Mutating a nanobody against an ArsR family protein

The target is a bacterial regulatory protein of the ArsR family from Thiotrichales, possibly a single domain of it.

Target sequence: MSSITNFLKVISDKNRLIILYVLNKNTLCVCDIQKLISLTQGALSIQLKNLVTTGLLESFKQGKWVFYKLDKNIPKYQLNILNELFKQVDKDEEVQQIISRLEISEICKI

Starting nanobody, numbered sequentially along the chain: QVQLVESGGGLVQPGRSLRLSCAASGYTLSGFYNAWYRQAPGKQRELVASIGPLDSIDYADSVKGRFTISRDNGKNTVYLQMNSLKPEDTAVYYCNVNAFRYWGQGTQVTVSS

The two are predicted to dock like this:
């Protein structure tokens, strides 16, 4: 039960859910993610570390940049729940306005 | 250099089938978002089908049951099988990888009676 409730607590945050939704469609570095979220770079780094620690994100280096993507080892039941949530997030007007303004940095290329 | 080359478009009669291909070079398709979008004249570009980075597949409601997205990792190619084509499917179809970043040039699909 503790792993289930911890998962639910993690994804109940608006910023973390938007981060997960965007990374379901993209592999991004911190600077691109920061364009979506009204957080300082330090606060964003804490959120990303939280998501990595809970097994929802993984990171990798390419050149001097750290990129984030969905963790390939997410438990199947968690991925199924996330996918259903993402269908609802996709319909949210505020989220669609945010991602429509996203300009992916040429510096953070994969 | 990343390149995405679409092929398989054309003019067909309603009810017929087409298979679009998007061959990628300079970028491995597996593990990343792969999608087909389309844009009809005077309309906004819309998602048709996608394979997410963890292989979740999604379709626009207007194409469910008629279109199938697939990927051949050995050929680094993503496909769109389009069955039971309707005039409403007429559009330029674009291959997209790693959403917002890599796009093909597009291939025209015209369904006309």

All structures, and every judgment that a mutation strengthens, weakens or preserves binding, come from computation rather than measurement.

1. The predicted effect of F32->D on binding is positive. In CDR1, F32 rests against target T27, whereas the aspartate makes no lasting contact. Nearby, the hydrogen bond to the T27 backbone passes from binder N98 to R101, which also gains contact with target I107, and the F100 backbone bonds to target N26. Removing the ring may let CDR3 settle more favorably against these target loops. This design becomes the reference.

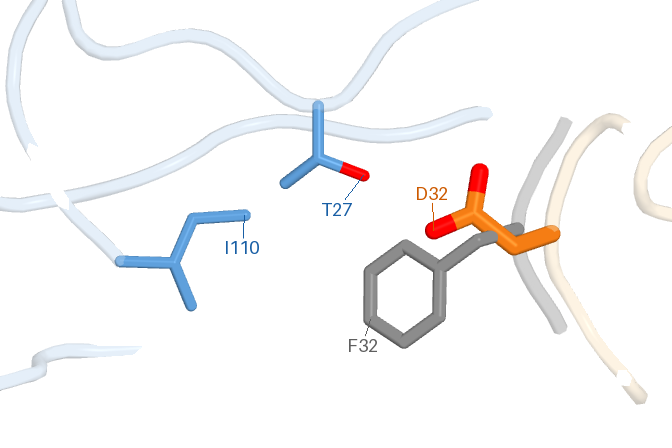
F32->D near target T27 and I110, with the old side chain in gray, the new one in orange and target residues in blue. Throughout, dashed lines are the polar contacts of just the one model drawn; the text follows the consensus of the predictions, so the two can differ.

2. The binder is modified through S56->K, and its predicted affinity falls sharply. In CDR2, the serine hydrogen bonds to N83 on a target helix. With lysine the complex cannot be modelled reliably, so there are no new contacts to read. A long, charged side chain may not fit where a small hydroxyl does. The reference is unchanged.

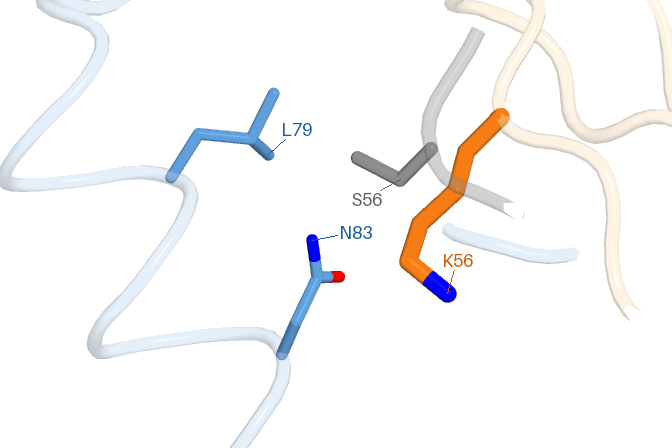
S56->K beside target L79 and N83.

3. Consider F100->Q. It is predicted to hurt binding badly. This CDR3 phenylalanine lies against target N26, I99, L102 and E103, with a backbone hydrogen bond to N26. The glutamine design finds no dependable placement on the target. A polar amide is probably a poor substitute for a ring that covers the nonpolar side chains of I99 and L102, and F100 stays.

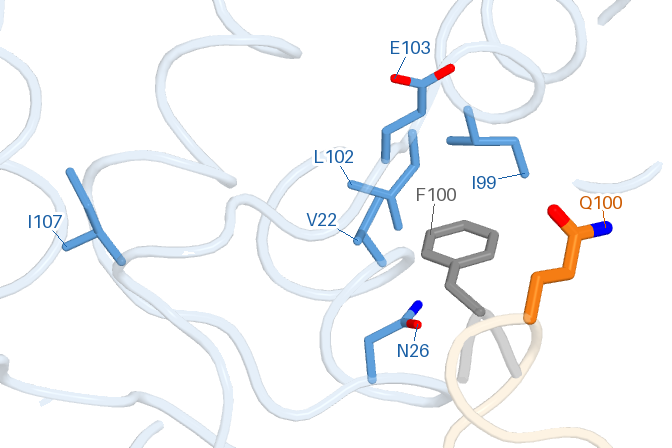
F100->Q among target N26, I99, L102 and E103.

4. The mutation A99->L seems, in the prediction, to help binding. The CDR3 alanine touches target K25 and pairs with it backbone to backbone. Leucine preserves this, adds a backbone hydrogen bond to target N26 and reaches target I99 and L102, plausibly filling nonpolar space that a methyl group leaves open. Elsewhere, the binder's G31 backbone bonds to target K69 and N98 meets target N26, while L54 loses touch with target D71. The reference now carries F32->D/A99->L.

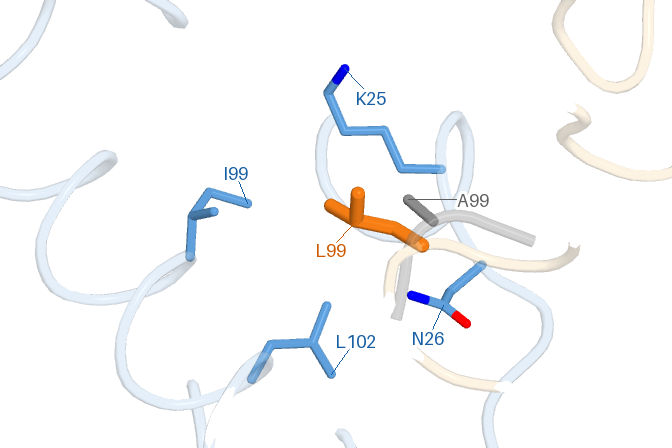
A99->L with target K25, N26, I99 and L102.

5. For G31->Y/R101->Q, the computed consequence for complex formation is a loss. In CDR1, Y31 keeps the glycine's backbone bond to target K69 and adds contact with K72. In CDR3, Q101 retains the arginine's contacts with target I107, I110 and the C108 backbone, and gains a backbone bond to K109, but gives up the bond to the T27 backbone. That missing bond may matter, although the two mutations cannot be judged separately. Neither is kept.

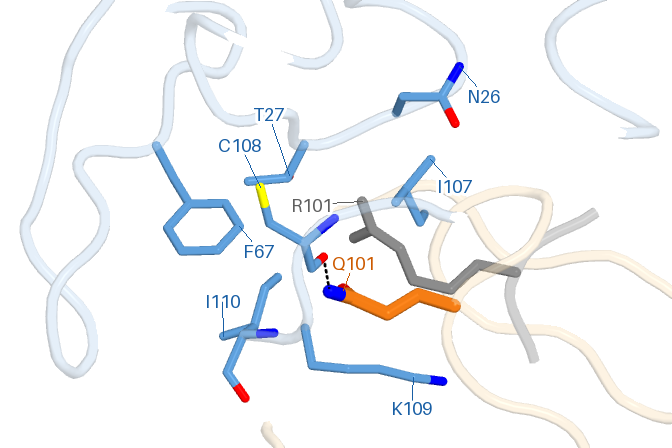
R101->Q with target T27, I107, C108, K109 and I110.

6. The predicted effect of P53->R/L54->H is strongly negative. In the reference CDR2, P53 sits against target N24, and L54 against target L70, K72 and L79. The double mutant yields no credible complex. Arginine may crowd a close approach, or histidine may be too polar for the target's leucines, but this design cannot tell us which. The reference stands.

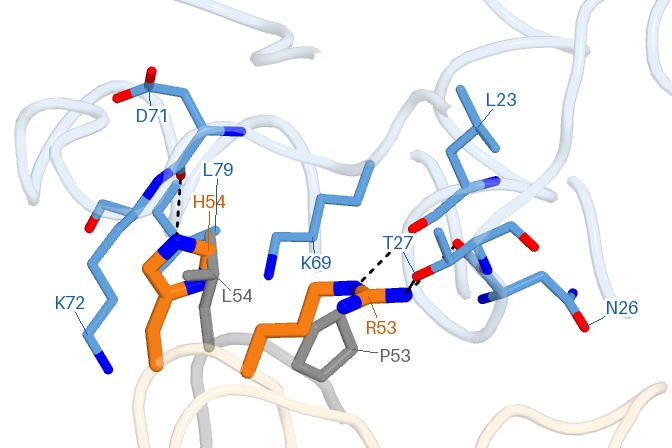
P53->R/L54->H near target L23, K69, K72 and L79.

7. With L54->I, the modelled affinity holds about steady. Isoleucine keeps the leucine's contacts with target L70 and L79 and exchanges K72 for N83, while binder D32 gains a salt bridge to target K69. The patch appears to accept either aliphatic shape. Notice that a new salt bridge need not bring a net gain. The reference keeps leucine.

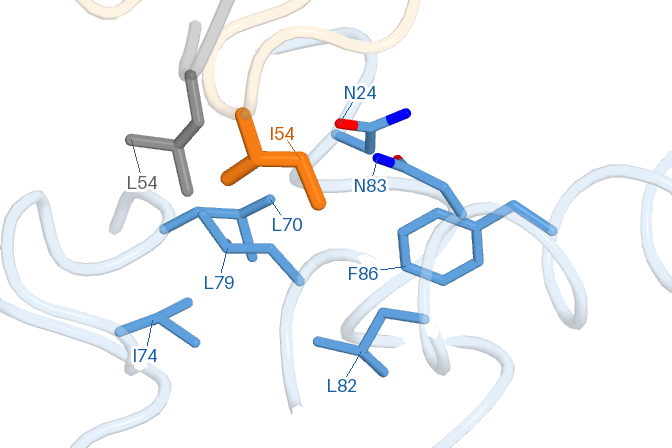
L54->I with target L70, L79, L82 and N83.

8. Now take S56->N. It is expected to hurt binding. In the current reference the serine only grazes target N83, whereas asparagine presses against it and hydrogen bonds to both N83 and N24. These added contacts do not explain the decline. Together with the lysine result, it suggests that position 56 favors a small side chain, and serine remains.

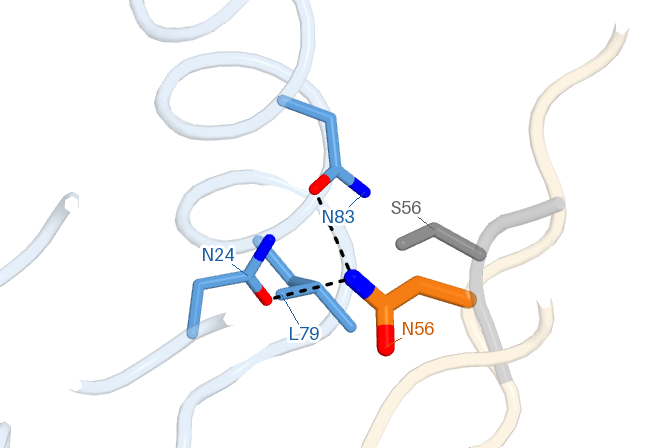
S56->N with target N24, L79 and N83.

9. The mutation P53->A seems to matter little for predicted binding. Alanine touches target N24 as proline does, but it also has a free backbone NH, and its backbone now hydrogen bonds to N24, including that residue's own backbone. Binder L54 gains a backbone bond to N24 and contact with target L82, and S56 settles against target N83. The bond from G31 to target K69 disappears, so gains and losses may cancel. The reference does not change.

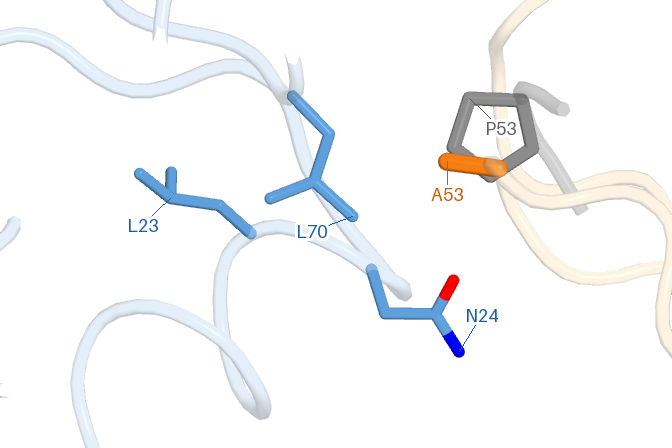
P53->A beside target L23, N24 and L70.

10. For N98->Y, the computed result is a large loss in binding. The CDR3 asparagine lies against N26 in a target loop, and the tyrosine design has no trustworthy bound arrangement. A bulky ring here may disturb the close approach of the neighboring binder L99 to target K25 and N26. The mutation is discarded.

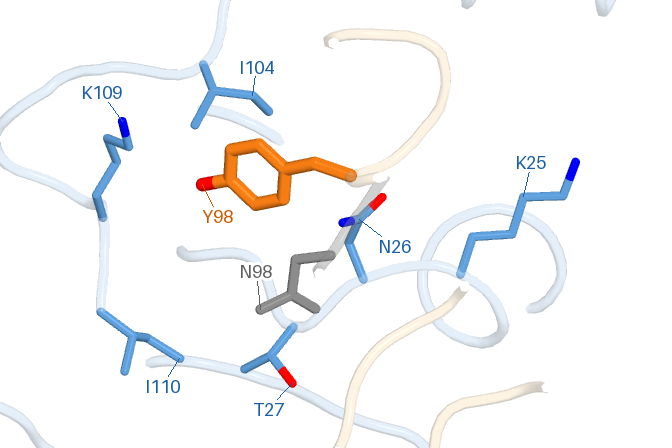
N98->Y near target K25, N26, T27 and I110.

11. The predicted effect of N98->K is strongly negative. Asparagine's contact with target N26 again gives way to a complex that cannot be placed with confidence. Lysine's charge might be unwelcome near target K25, but tyrosine fares badly without any charge. The simpler inference is that both exceed the room available to a compact amide. N98 is retained.

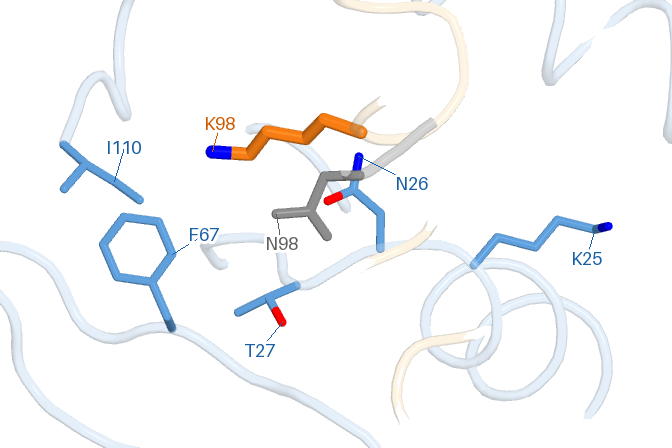
N98->K near target K25, N26 and T27.

12. The binder is altered through N34->G/P53->A, and its predicted affinity rises. Position 34 in CDR1 has no stable target contact before or after. As in design 9, A53 adds backbone bonds to target N24, and L54 bonds to N24 and reaches target L82. This time the binder's S30 backbone takes over the bond to target K69 from G31. Since P53->A alone is neutral, the gain appears to need N34->G, either by itself or in partnership, perhaps because glycine lets the loops adjust. Both mutations enter the reference.

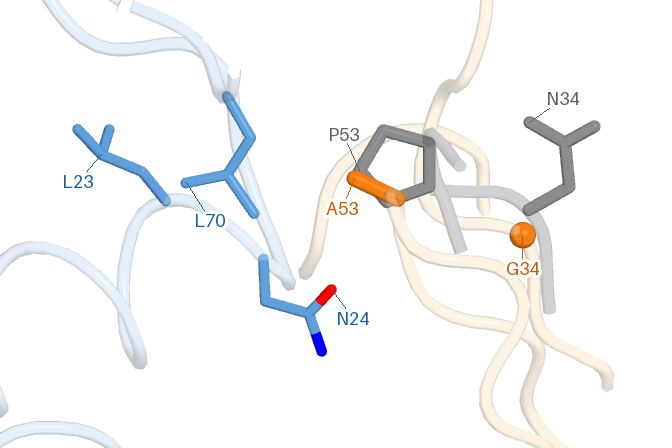
N34->G/P53->A, shown with target L23, N24 and L70.

13. Let's look at Y33->Q. It is predicted to hurt binding severely. The CDR1 tyrosine leans on target K25, and with glutamine no convincing complex emerges. An aromatic face suits the long hydrocarbon stem of a lysine, and a flexible amide probably cannot offer the same support. The reference keeps Y33.

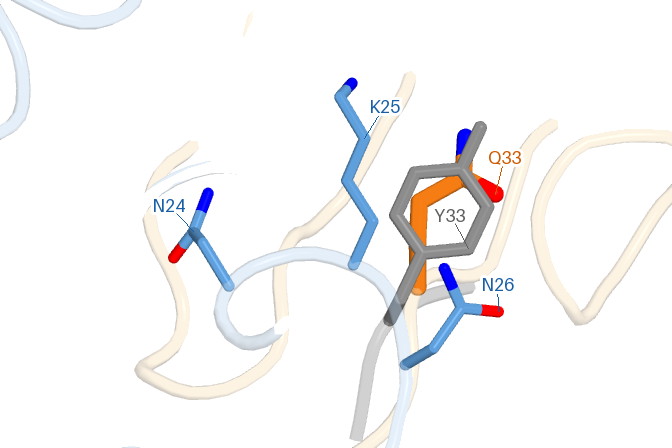
Y33->Q with target N24, K25 and N26.

14. The mutation Y27->M seems to hurt binding in the model. The tyrosine in CDR1 rests on target I110, while methionine holds no persistent contact, and binder R101 also loses a hydrogen bond to target N26. Nonpolar character alone appears insufficient, and the broad, rigid ring may help steady this end of the interface. Tyrosine stays.

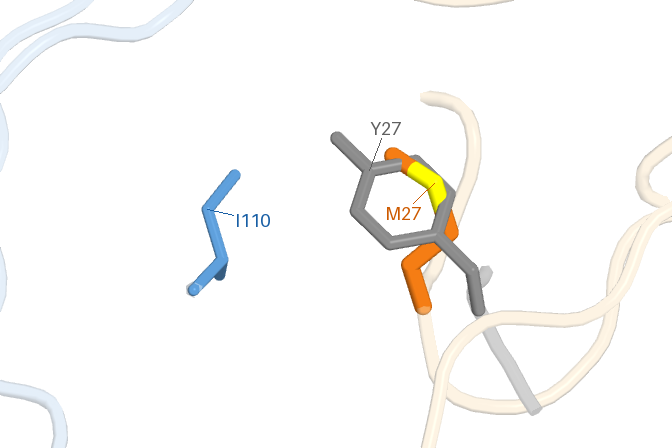
Y27->M beside target I110.

15. For R101->F, the expected consequence is a steep loss in binding. In this reference, arginine hydrogen bonds to target N26 and to the backbones of T27 and C108, while lying against I107 and I110. The phenylalanine design has no reliable docking geometry. A ring could cover isoleucines but cannot supply the side-chain hydrogen bonds, which is the likely difficulty. R101 is kept.

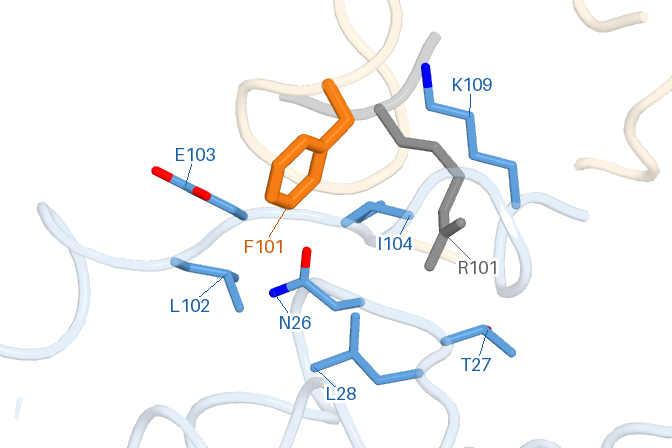
R101->F near target N26, T27, L28 and K109.

16. The predicted effect of S56->R/Y102->R is strongly negative. R56 touches target N83, as the serine does, and adds a hydrogen bond to N80. In CDR3, Y102 bonds to the backbone of target I110, whereas R102 holds no regular contact. The nanobody also binds in a different pose, so the new bond does not belong to the same interface geometry. The result fits the other enlargements at position 56, but either mutation could be responsible. Neither is adopted.

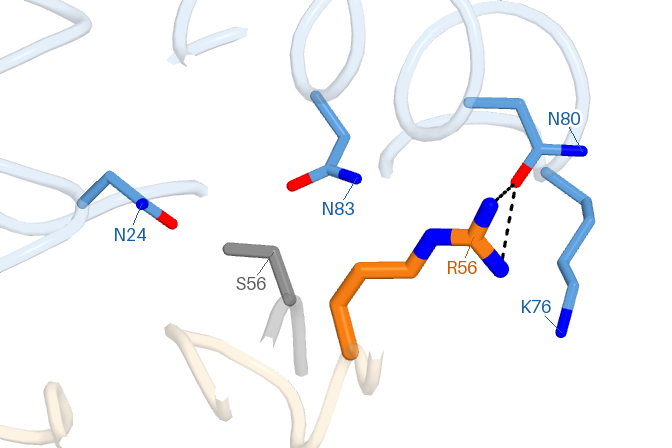
S56->R with target N24, K76, N80 and N83.

17. With L99->D, the modelled affinity falls steeply. Leucine contacts target K25, I99 and L102 and makes backbone bonds to K25 and N26, while the aspartate design gives no well-defined complex. One might expect an acid to pair with K25, but the cost of placing a charge against the target's I99 and L102 probably dominates. This agrees with leucine's advantage over alanine, and the reference is unchanged.

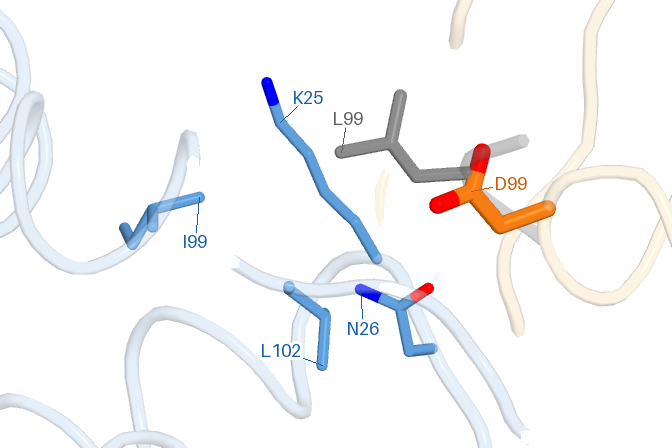
L99->D with target K25, N26, I99 and L102.

The best design overall is design 12, which carries F32->D/N34->G/P53->A/A99->L. It is predicted to bind far better than the starting nanobody, although confidence in its modelled interface is only moderate.

Final sequence: QVQLVESGGGLVQPGRSLRLSCAASGYTLSGDYGAWYRQAPGKQRELVASIGALDSIDYADSVKGRFTISRDNGKNTVYLQMNSLKPEDTAVYYCNVNLFRYWGQGTQVTVSS

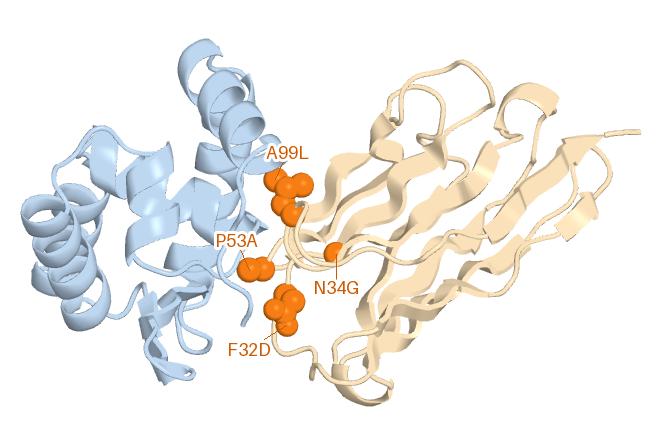
The whole final complex, with the target in pale blue, the binder in pale orange and side chains that differ from the start as orange spheres.

What does this target want from a binder? The predictions favor a CDR3 that combines nonpolar packing with hydrogen bonds to the target's backbone. Leucine at binder position 99 and phenylalanine at 100 cover target I99 and L102. A compact asparagine at 98 fits beside target N26, and arginine at 101 links target N26 and T27 with C108. In the final model, binder Y102 also bonds to the backbone of target I110 and framework R45 forms a salt bridge with target E103, though neither is tested in isolation.

In CDR1, the predictions favor tyrosines at 27 and 33, against target I110 and K25 respectively, and aspartate over phenylalanine at 32. In CDR2, they favor leucine or isoleucine at 54 for the patch around target L70 and L79, and a small serine at 56 beside target N83. Alanine at 53 offers its backbone to target N24, with a predicted gain seen only in the company of glycine at 34.

The predictions disfavor polar or charged replacements at binder positions 99 and 100, larger side chains at 56 and 98, loss of the rings at 27 and 33, and a ring in place of arginine at 101. They also caution against taking an extra hydrogen bond or salt bridge as evidence of a better design.